# Interface edits in a minibinder designed against EspC

The target was the excreted virulence factor EspC (type VII ESX diderm) from Micromonosporaceae, possibly a single domain of it, and the starting design was an 83-residue minibinder.

Target sequence: MHAYPSKMTGIGQRLQGVADQAKGDADAQKAGFEKAGTGNDGFTVVSAAAQAATDWHAQVVTVAGRVKSAGGGLIQAAADIKGTDEDNERGMPVVPVIAA

Starting design: QDSRKKRTLKFLKILLKSKKDDERYLNKLASIIDEFKRLIDDDDDDDDDDADAEEEVLEEIEEIKAEFYKSHEKRLSNLKKEL

Predicted complex (target, then binder):
């Protein structure tokens, strides 16, 4: 009762929004980088920068996925507290927080 | 000519924009964390199991923010080594 379920839902939705925006921007940056990198054979600095940009994209997408999952978990927890549950709201797996 | 240098500068500009985007997302996460802390702080001292669950969710979000920051610093460190 103390988490104010509707406010918990709002926070969860904001987390998902941040995650979606971060992934979208990372995808756009990767696309821009690939376009700029075309035809750069034999240049060690360019090759190293391209590899770093690929790792950059992968790391952002991975962390954004965790942010989105946490947001979904918060929304689900809010629904469980209220007893409010729409049949369509359970589309994504959630990694539960397992406290010692 | 200096087409290699021009392409390297273009790559650096894209990576610097990625750095600025990361910083923006960290600020948004910090704002969300502050709001969640205020939500928990507005609860009276009703001592029940839900208070522990709320603190665990907050801790998870803070851990994710710290992981995002750590990944950001690692990406910057790796780029600096390559340049």
């Amino acid at each position: 009762m103390h988490a104010y379920p509707s406010k918990m839902t709002g926070i969860g939705q904001r987390l998902q929004g941040v995650a979606d925006q971060a992934k979208g921007d990372a995808d756009a940056q990767k696309a821009g980088f690939e376009k700029a990198g075309t035809g750069n054979d034999g240049f060690t600095v360019v090759s190293a920068a391209a590899q770093a940009a690929t790792d950059w994209h992968a790391q952002v997408v991975t962390v954004a996925g965790r942010v989105k999952s946490a947001g979904g978990g918060l929304i689900q927890a809010a629904a469980d507290i209220k007893g409010t549950d729409e049949d369509n709201e359970r589309g994504m797996p959630v990694v539960p927080v397992i406290a010692a | 000519q200096d087409s290699r240098k021009k392409r390297t500068l273009k790559f650096l500009k894209i990576l610097l924009k990625s750095k600025k985007d990361d910083e923006r997302y960290l600020n948004k996460l910090a704002s969300i964390i502050d709001e969640f802390k205020r939500l928990i702080d507005d609860d009276d001292d009703d001592d029940d199991d839900d208070a522990d669950a709320e603190e665990e969710v907050l801790e998870e979000i803070e851990e994710i923010k710290a992981e995002f920051y750590k990944s950001h610093e690692k990406r910057l460190s790796n780029l600096k080594k390559e340049l």

The site ran along the target's helices and adjoining loops. It combined aliphatic residues such as Ile11, Leu15, Val18, Val45 and Val63 with the aromatics Phe33, Phe43 and Trp56 and the charged Arg14, Asp25 and Arg66. All structures and binding outcomes were computed rather than measured. The starting design, the first running best, could not be placed reliably on the target.

## 1. R7L/F36M

R7L/F36M was predicted to be highly beneficial for binding, and both edits were carried forward. The binder now adopted a defined pose. On its first helix, Leu7 lay against target Asn40, Phe43, Val45 and Val46, and Met36 against target Ile11. Leucine plausibly suited its largely nonpolar patch better than a charged arginine, but neither edit could be credited separately.

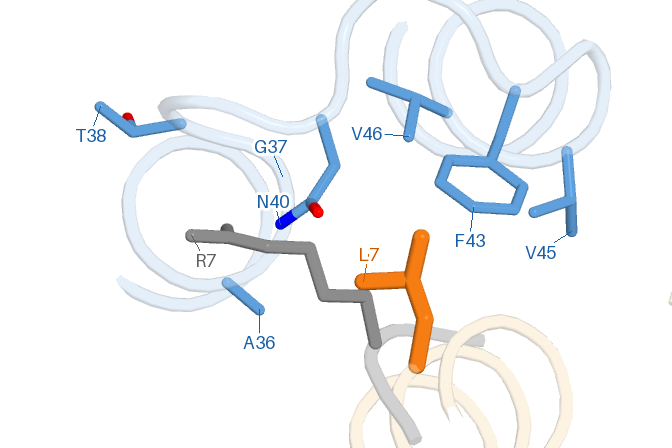
R7L, with the old side chain in gray, the new one in orange, and target residues including Asn40, Phe43, Val45 and Val46 in blue. In every panel, a dashed line is a polar contact in that particular model; a bond that most other predictions lack is treated as absent in the text.

## 2. N78I

With N78I, the binder was predicted to hold the target far less firmly, and the edit was discarded. Asn78, on the binder's second helix, had made no lasting contact, and isoleucine only grazed target Ala48 and Ala52. Elsewhere, binder Ser18 lost its hydrogen bond to target Gln29, and binder Ile61 left target Val67 and Ala70. These losses may have outweighed new packing along the first helix.

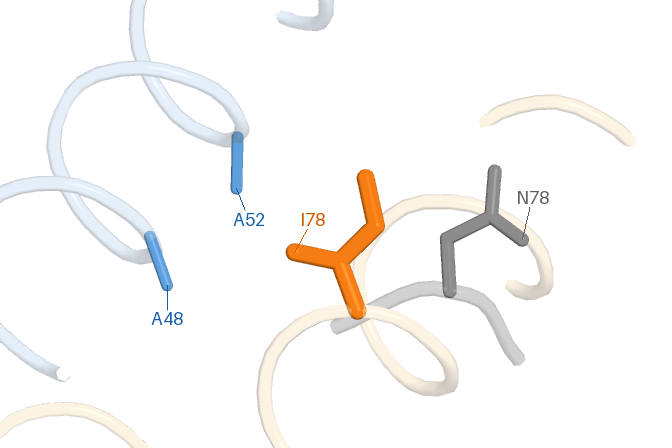
N78I beside target Ala48 and Ala52.

## 3. F11Y

The F11Y variant was kept, with much better predicted binding than the running best. Phe11, on the binder's first helix, had touched target Phe33, Ala36, Gly37, Val45, Val46 and Ala49, and tyrosine retained all but Gly37 and Val46. Binder Ser3 and Arg4 gained packing on target Phe43 and Val45, and binder Arg75 a hydrogen bond to target Gln59, while binder Leu7 left target Val45 and Val46. The added hydroxyl had no evident partner, so it may have acted by adjusting how the binder sat.

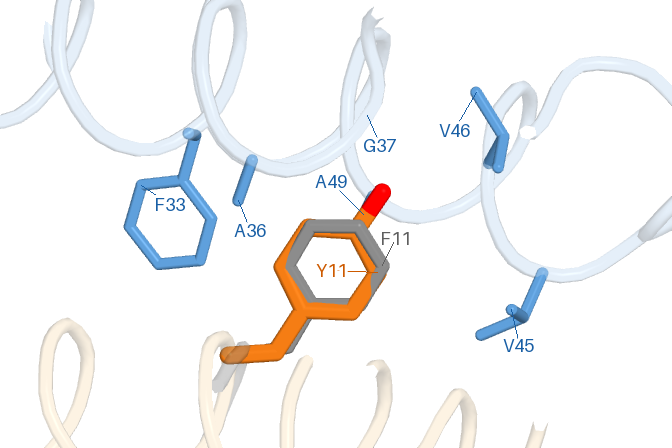
F11Y among target Phe33, Ala36, Gly37, Val45, Val46 and Ala49.

## 4. I32A

The computed verdict on I32A was strongly detrimental, and isoleucine stayed. Ile32, on the binder's first helix, had covered target Arg14 and Leu15, whereas alanine reached only Leu15. Binder Asp43 also lost touch with target Tyr4. A lone methyl group was probably too small to fill the space beside the leucine and the arginine's aliphatic stem.

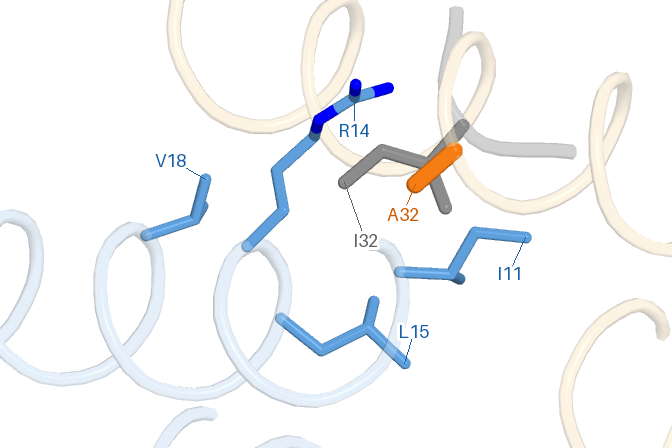
I32A facing target Ile11, Arg14, Leu15 and Val18.

## 5. D47F

For the D47F variant, modelled binding was weaker than that of the running best, and the edit was dropped. Position 47 lay in the loop between the binder's helices, where neither aspartate nor phenylalanine engaged the target consistently. The contacts did not explain the loss.

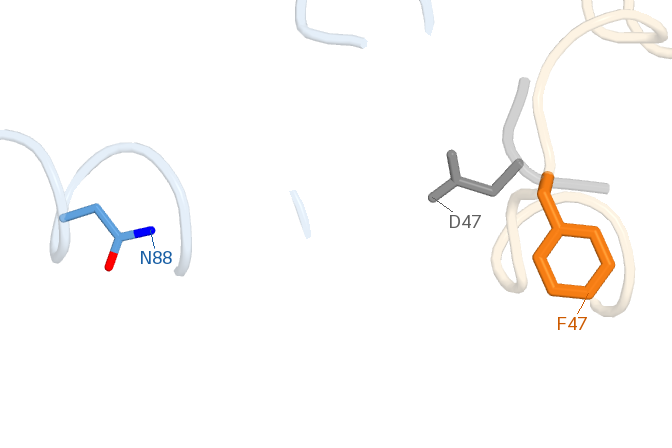
D47F shown with target Asn88.

## 6. E60N

E60N was predicted to be detrimental to binding and was not retained. Glu60, on the binder's second helix, had brushed target Arg66 and Ala70. The shorter, neutral asparagine kept neither contact, although binder Glu54 gained packing on target Tyr4. Even a loosely placed negative charge may have been useful near the arginine.

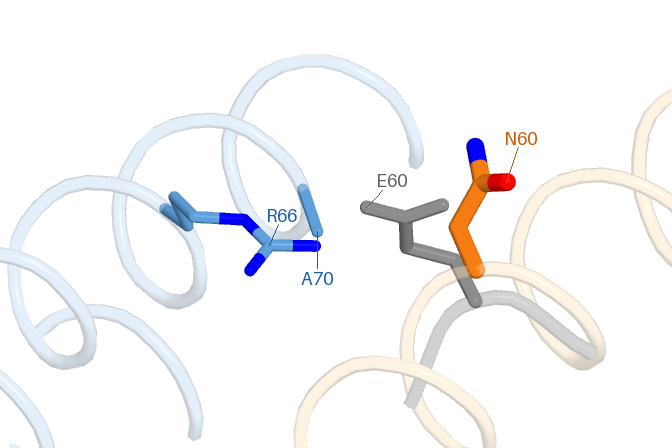
E60N near target Arg66 and Ala70.

## 7. E67Y

With E67Y, the binder was expected to hold the target about as firmly, so the running best was unchanged. Glu67, on the binder's second helix, had formed a salt bridge with target Arg66. Tyrosine rested on target Val63 instead, and binder Asp52 picked up target His2. The new packing appeared to offset the lost charge pair.

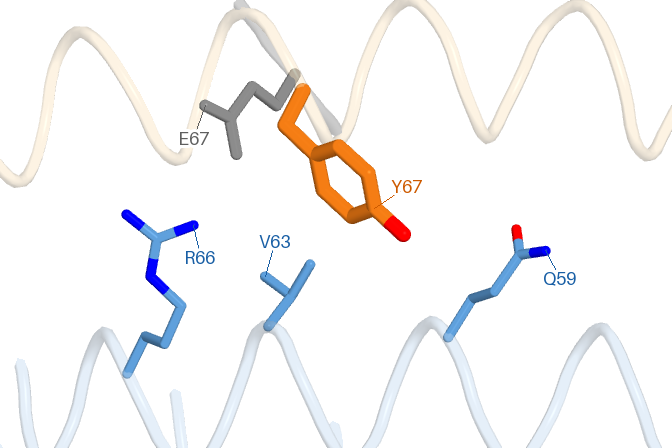
E67Y with target Gln59, Val63 and Arg66.

## 8. I14L/Y25D

The I14L/Y25D variant was dropped, as it bound worse in the prediction. Both edits lay on the binder's first helix. Leu14 preserved isoleucine's contacts with target Gly32 and Phe33. Binder Tyr25 had spanned target Val18, Ala22 and Val63, whereas aspartate reached only Ala22 and sat close to the target's own Asp25. Binder Asp21 also lost its hydrogen bond to target Gln29. Lost packing and charge repulsion made Y25D the likelier cause, though this design did not isolate it.

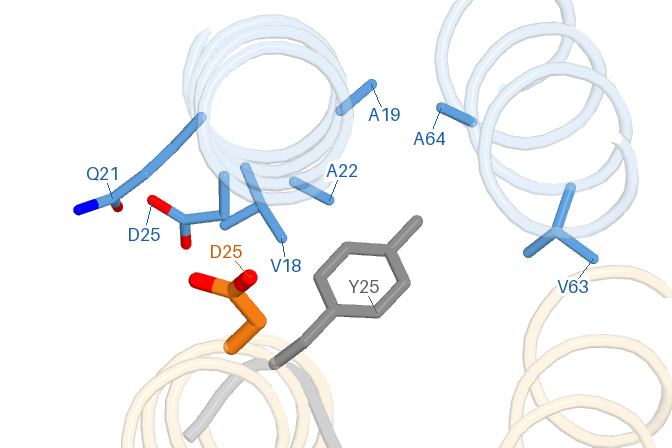
Y25D with target residues including Val18, Ala22, Asp25 and Val63.

## 9. K17V/E35K

For K17V/E35K, the computed verdict was severely detrimental, and both edits were rejected. On the binder's first helix, Lys17 had leaned on target Gln29 and Glu35 on target Ile11, but the variant had no reliable binding mode. Lysine at position 35 might have repelled nearby target Arg14, and valine, a poor helix former, might have unsettled the helix. Neither explanation was tested alone.

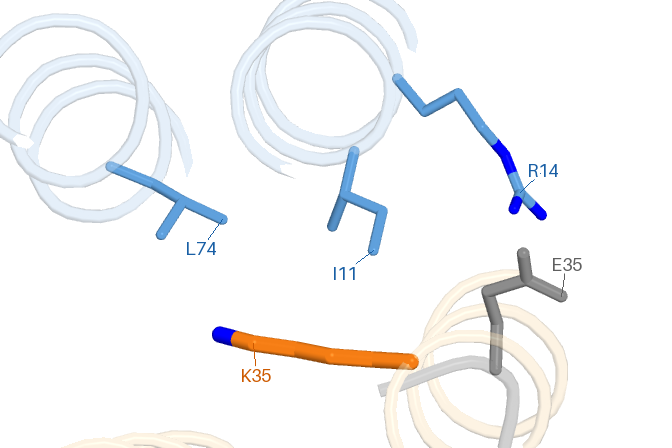
E35K, laid onto the earlier design's pose, with target Ile11, Arg14 and Leu74.

## 10. S71N

Predicted binding of the S71N variant was weaker than that of the running best, and serine remained. Ser71, on the binder's second helix, had hydrogen-bonded to target Gln59, which asparagine merely touched. Binder Leu15 and Asp22 lost their packing on target Trp56, as did binder Arg75 on target Gln59. The larger side chain may have disturbed this region more than new contacts with target Tyr4 and Ala36 could repay.

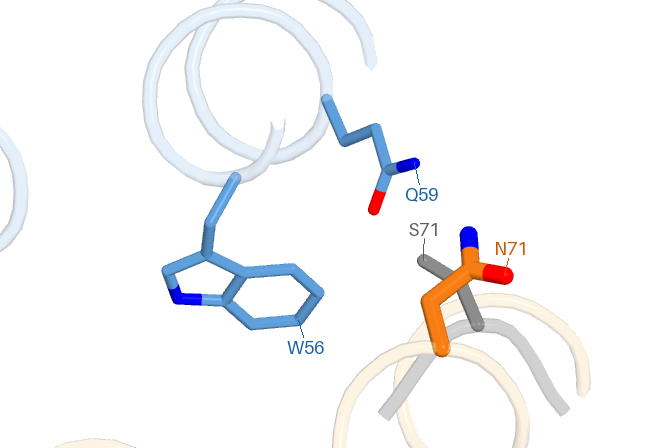
S71N beside target Trp56 and Gln59.

## 11. K28N

K28N was predicted to benefit binding and became part of the running best. Lysine and asparagine both lay against target Val18 from the binder's first helix, so the differences arose elsewhere. Binder Asp2 gained packing and a hydrogen bond with target Asn40, and binder Ser31 a hydrogen bond with target Arg14. Some contacts disappeared, including the hydrogen bond from binder Ser71 to target Gln59. Removing a positive charge may have eased the approach of target Arg14.

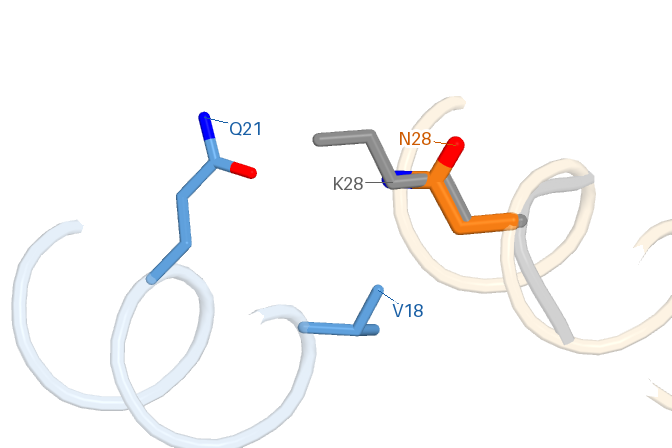
K28N next to target Val18 and Gln21.

## 12. S71V/R75I

With S71V/R75I, the modelled binder held the target far less firmly, and neither edit was kept. On the binder's second helix, Val71 added target Trp56 to serine's contact with Gln59, while Ile75 kept arginine's contact with Trp56 but lost Gln59. Binder Asp2 parted from target Asn40, and binder Glu67 lost its salt bridge to target Arg66. Polar side chains may have suited the surroundings of Gln59 better, although the two effects could not be separated.

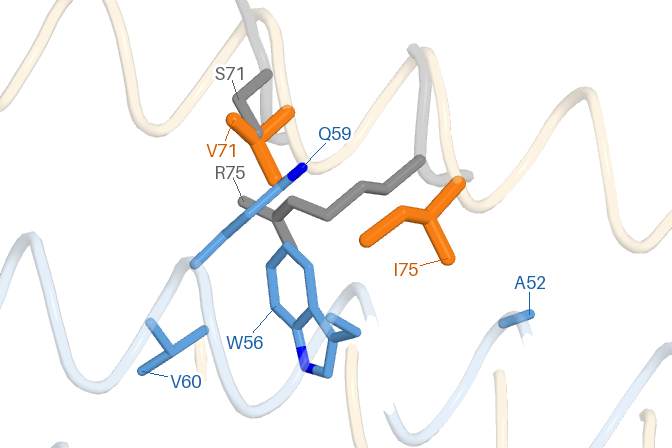
S71V/R75I with target Ala52, Trp56, Gln59 and Val60.

## 13. Y25D

The Y25D variant was dropped, with far worse predicted binding. As in design 8, the binder gave up the ring's contacts with target Val18 and Val63 and placed a negative charge near target Asp25. A new salt bridge from binder Glu60 to target Arg66 did not compensate. This design isolated the edit as unfavorable, probably through both lost nonpolar burial and repulsion.

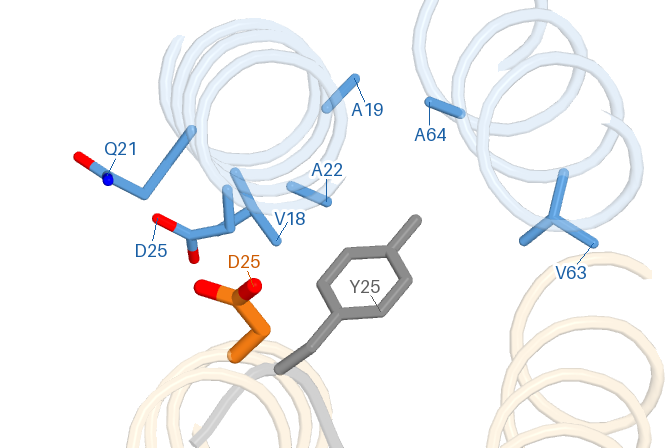
Y25D opposite target residues including Val18, Gln21, Ala22, Asp25 and Val63.

## 14. E67M/N78I

E67M/N78I was computed to be strongly detrimental and was set aside. Binder Met67 traded glutamate's salt bridge with target Arg66 for packing on target Val63, and binder Ile78 reached target Ala52. Binder Asp2 and Leu15 lost target Asn40 and Trp56, respectively. A similar trade at position 67 had been neutral in design 7, whereas N78I alone had been costly, which pointed tentatively to N78I.

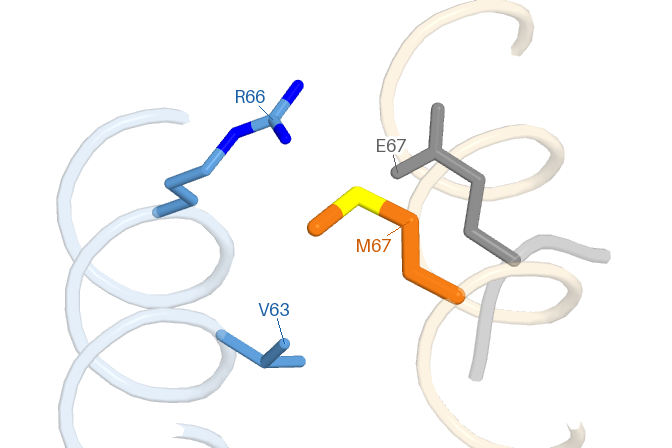
E67M beside target Val63 and Arg66.

## 15. L29I

For the L29I variant, expected binding was much weaker than that of the running best, and leucine stayed. Leu29, on the binder's first helix, had sat against target Val67, while isoleucine only skimmed target Val18 and Val67. The contacts given up with K28N returned, but binder Asp2 released target Asn40. Since the two side chains are isomers, shape probably mattered, with branching next to the backbone fitting less well.

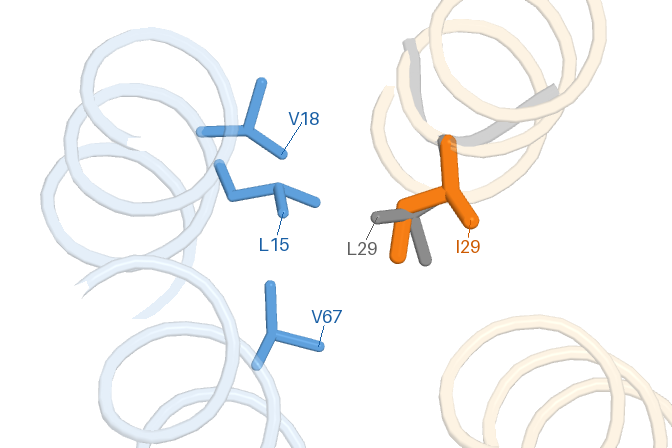
L29I among target Leu15, Val18 and Val67.

## 16. L15I/I33M

L15I/I33M was predicted to be highly detrimental to binding and was not carried forward. On the binder's first helix, Leu15 had contacted target Trp56, whereas isoleucine met target Phe33. Position 33 of the binder had no persistent target contact before or after. Binder Asp22 gained a hydrogen bond to target Trp56, but binder Asp2 lost target Asn40. Altered packing at the tryptophan was a plausible cause, though I33M could have acted within the binder.

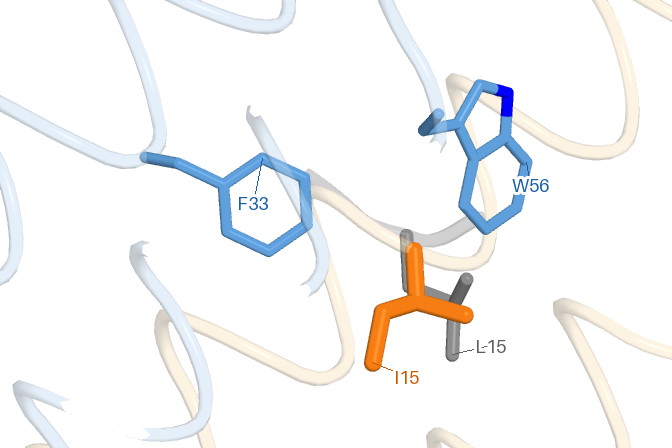
L15I with target Phe33 and Trp56.

## 17. S71V/N78I

With S71V/N78I, the binder was predicted to hold the target much less firmly, and the pair was rejected. Binder Val71 again touched target Trp56 as well as Gln59, while Ile78, like asparagine, found no stable partner. Despite some new packing elsewhere, binder Ser18 lost target Trp56 and binder Asp2 lost target Asn40. Both edits had appeared in earlier unfavorable designs, and either could have contributed.

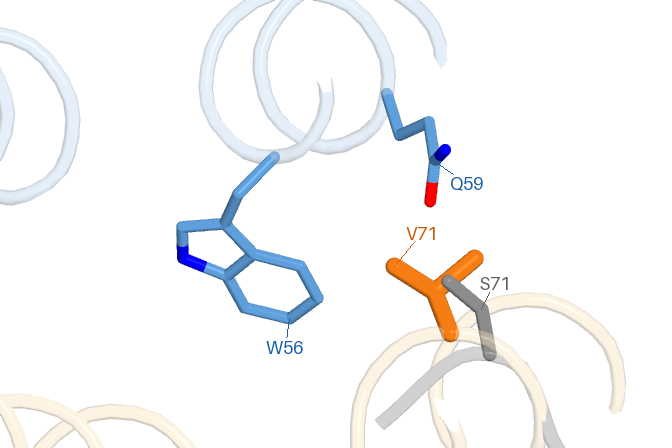
S71V next to target Trp56 and Gln59.

## The final design and what the target favors

The overall best was design 11, which carried R7L/F11Y/K28N/F36M. Its interface was confidently modelled, and its predicted binding was far better than that of the starting design.

Final sequence: QDSRKKLTLKYLKILLKSKKDDERYLNNLASIIDEMKRLIDDDDDDDDDDADAEEEVLEEIEEIKAEFYKSHEKRLSNLKKEL

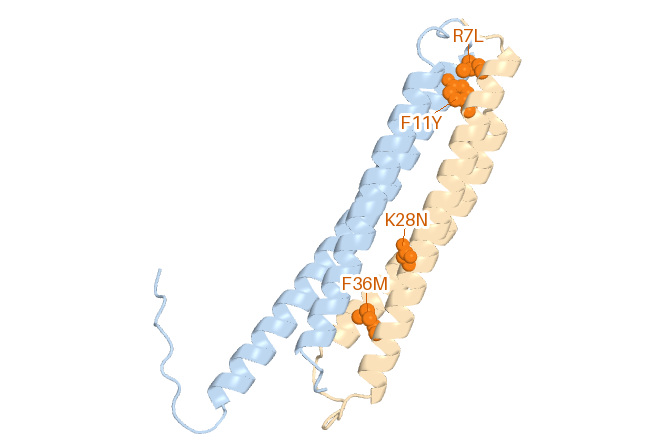
The whole final complex, with the target in pale blue, the binder in pale orange and the side chains that differ from the start as orange spheres.

The predictions favored two helices presenting a long, closely fitted nonpolar face. Single edits gave the clearest support to binder Tyr11 against target Phe33 and Val45, binder Tyr25 across target Val18, Ala22 and Val63, binder Leu29 on target Val67, and binder Ile32 on target Arg14 and Leu15. Binder Leu7 near target Phe43 and binder Met36 on target Ile11 were favored as a pair. Binder Leu15, Leu76 and Leu79 gathered around target Trp56, and binder Ile61, Ile64 and Phe68 covered target Val60, Val63 and Val67, although none of these was edited alone.

Around this face, the predictions favored polar binder residues: asparagine over lysine at 28, a small serine at 71 beside target Gln59, and glutamate at 60 near target Arg66. Position 67 accepted either glutamate or tyrosine. In the final model, binder Arg24 and Glu35 formed salt bridges with target Asp25 and Arg14. The hydrogen bond from binder Asp2 to target Asn40 vanished in every design after the eleventh, though it may have marked a good fit rather than caused one.

The predictions disfavored an acid at binder position 25 near target Asp25, a shortened side chain at 32, and even the swap of leucine for isoleucine at 29. They also disfavored added hydrophobic bulk at binder positions 47 and 78, where it found little target surface to cover.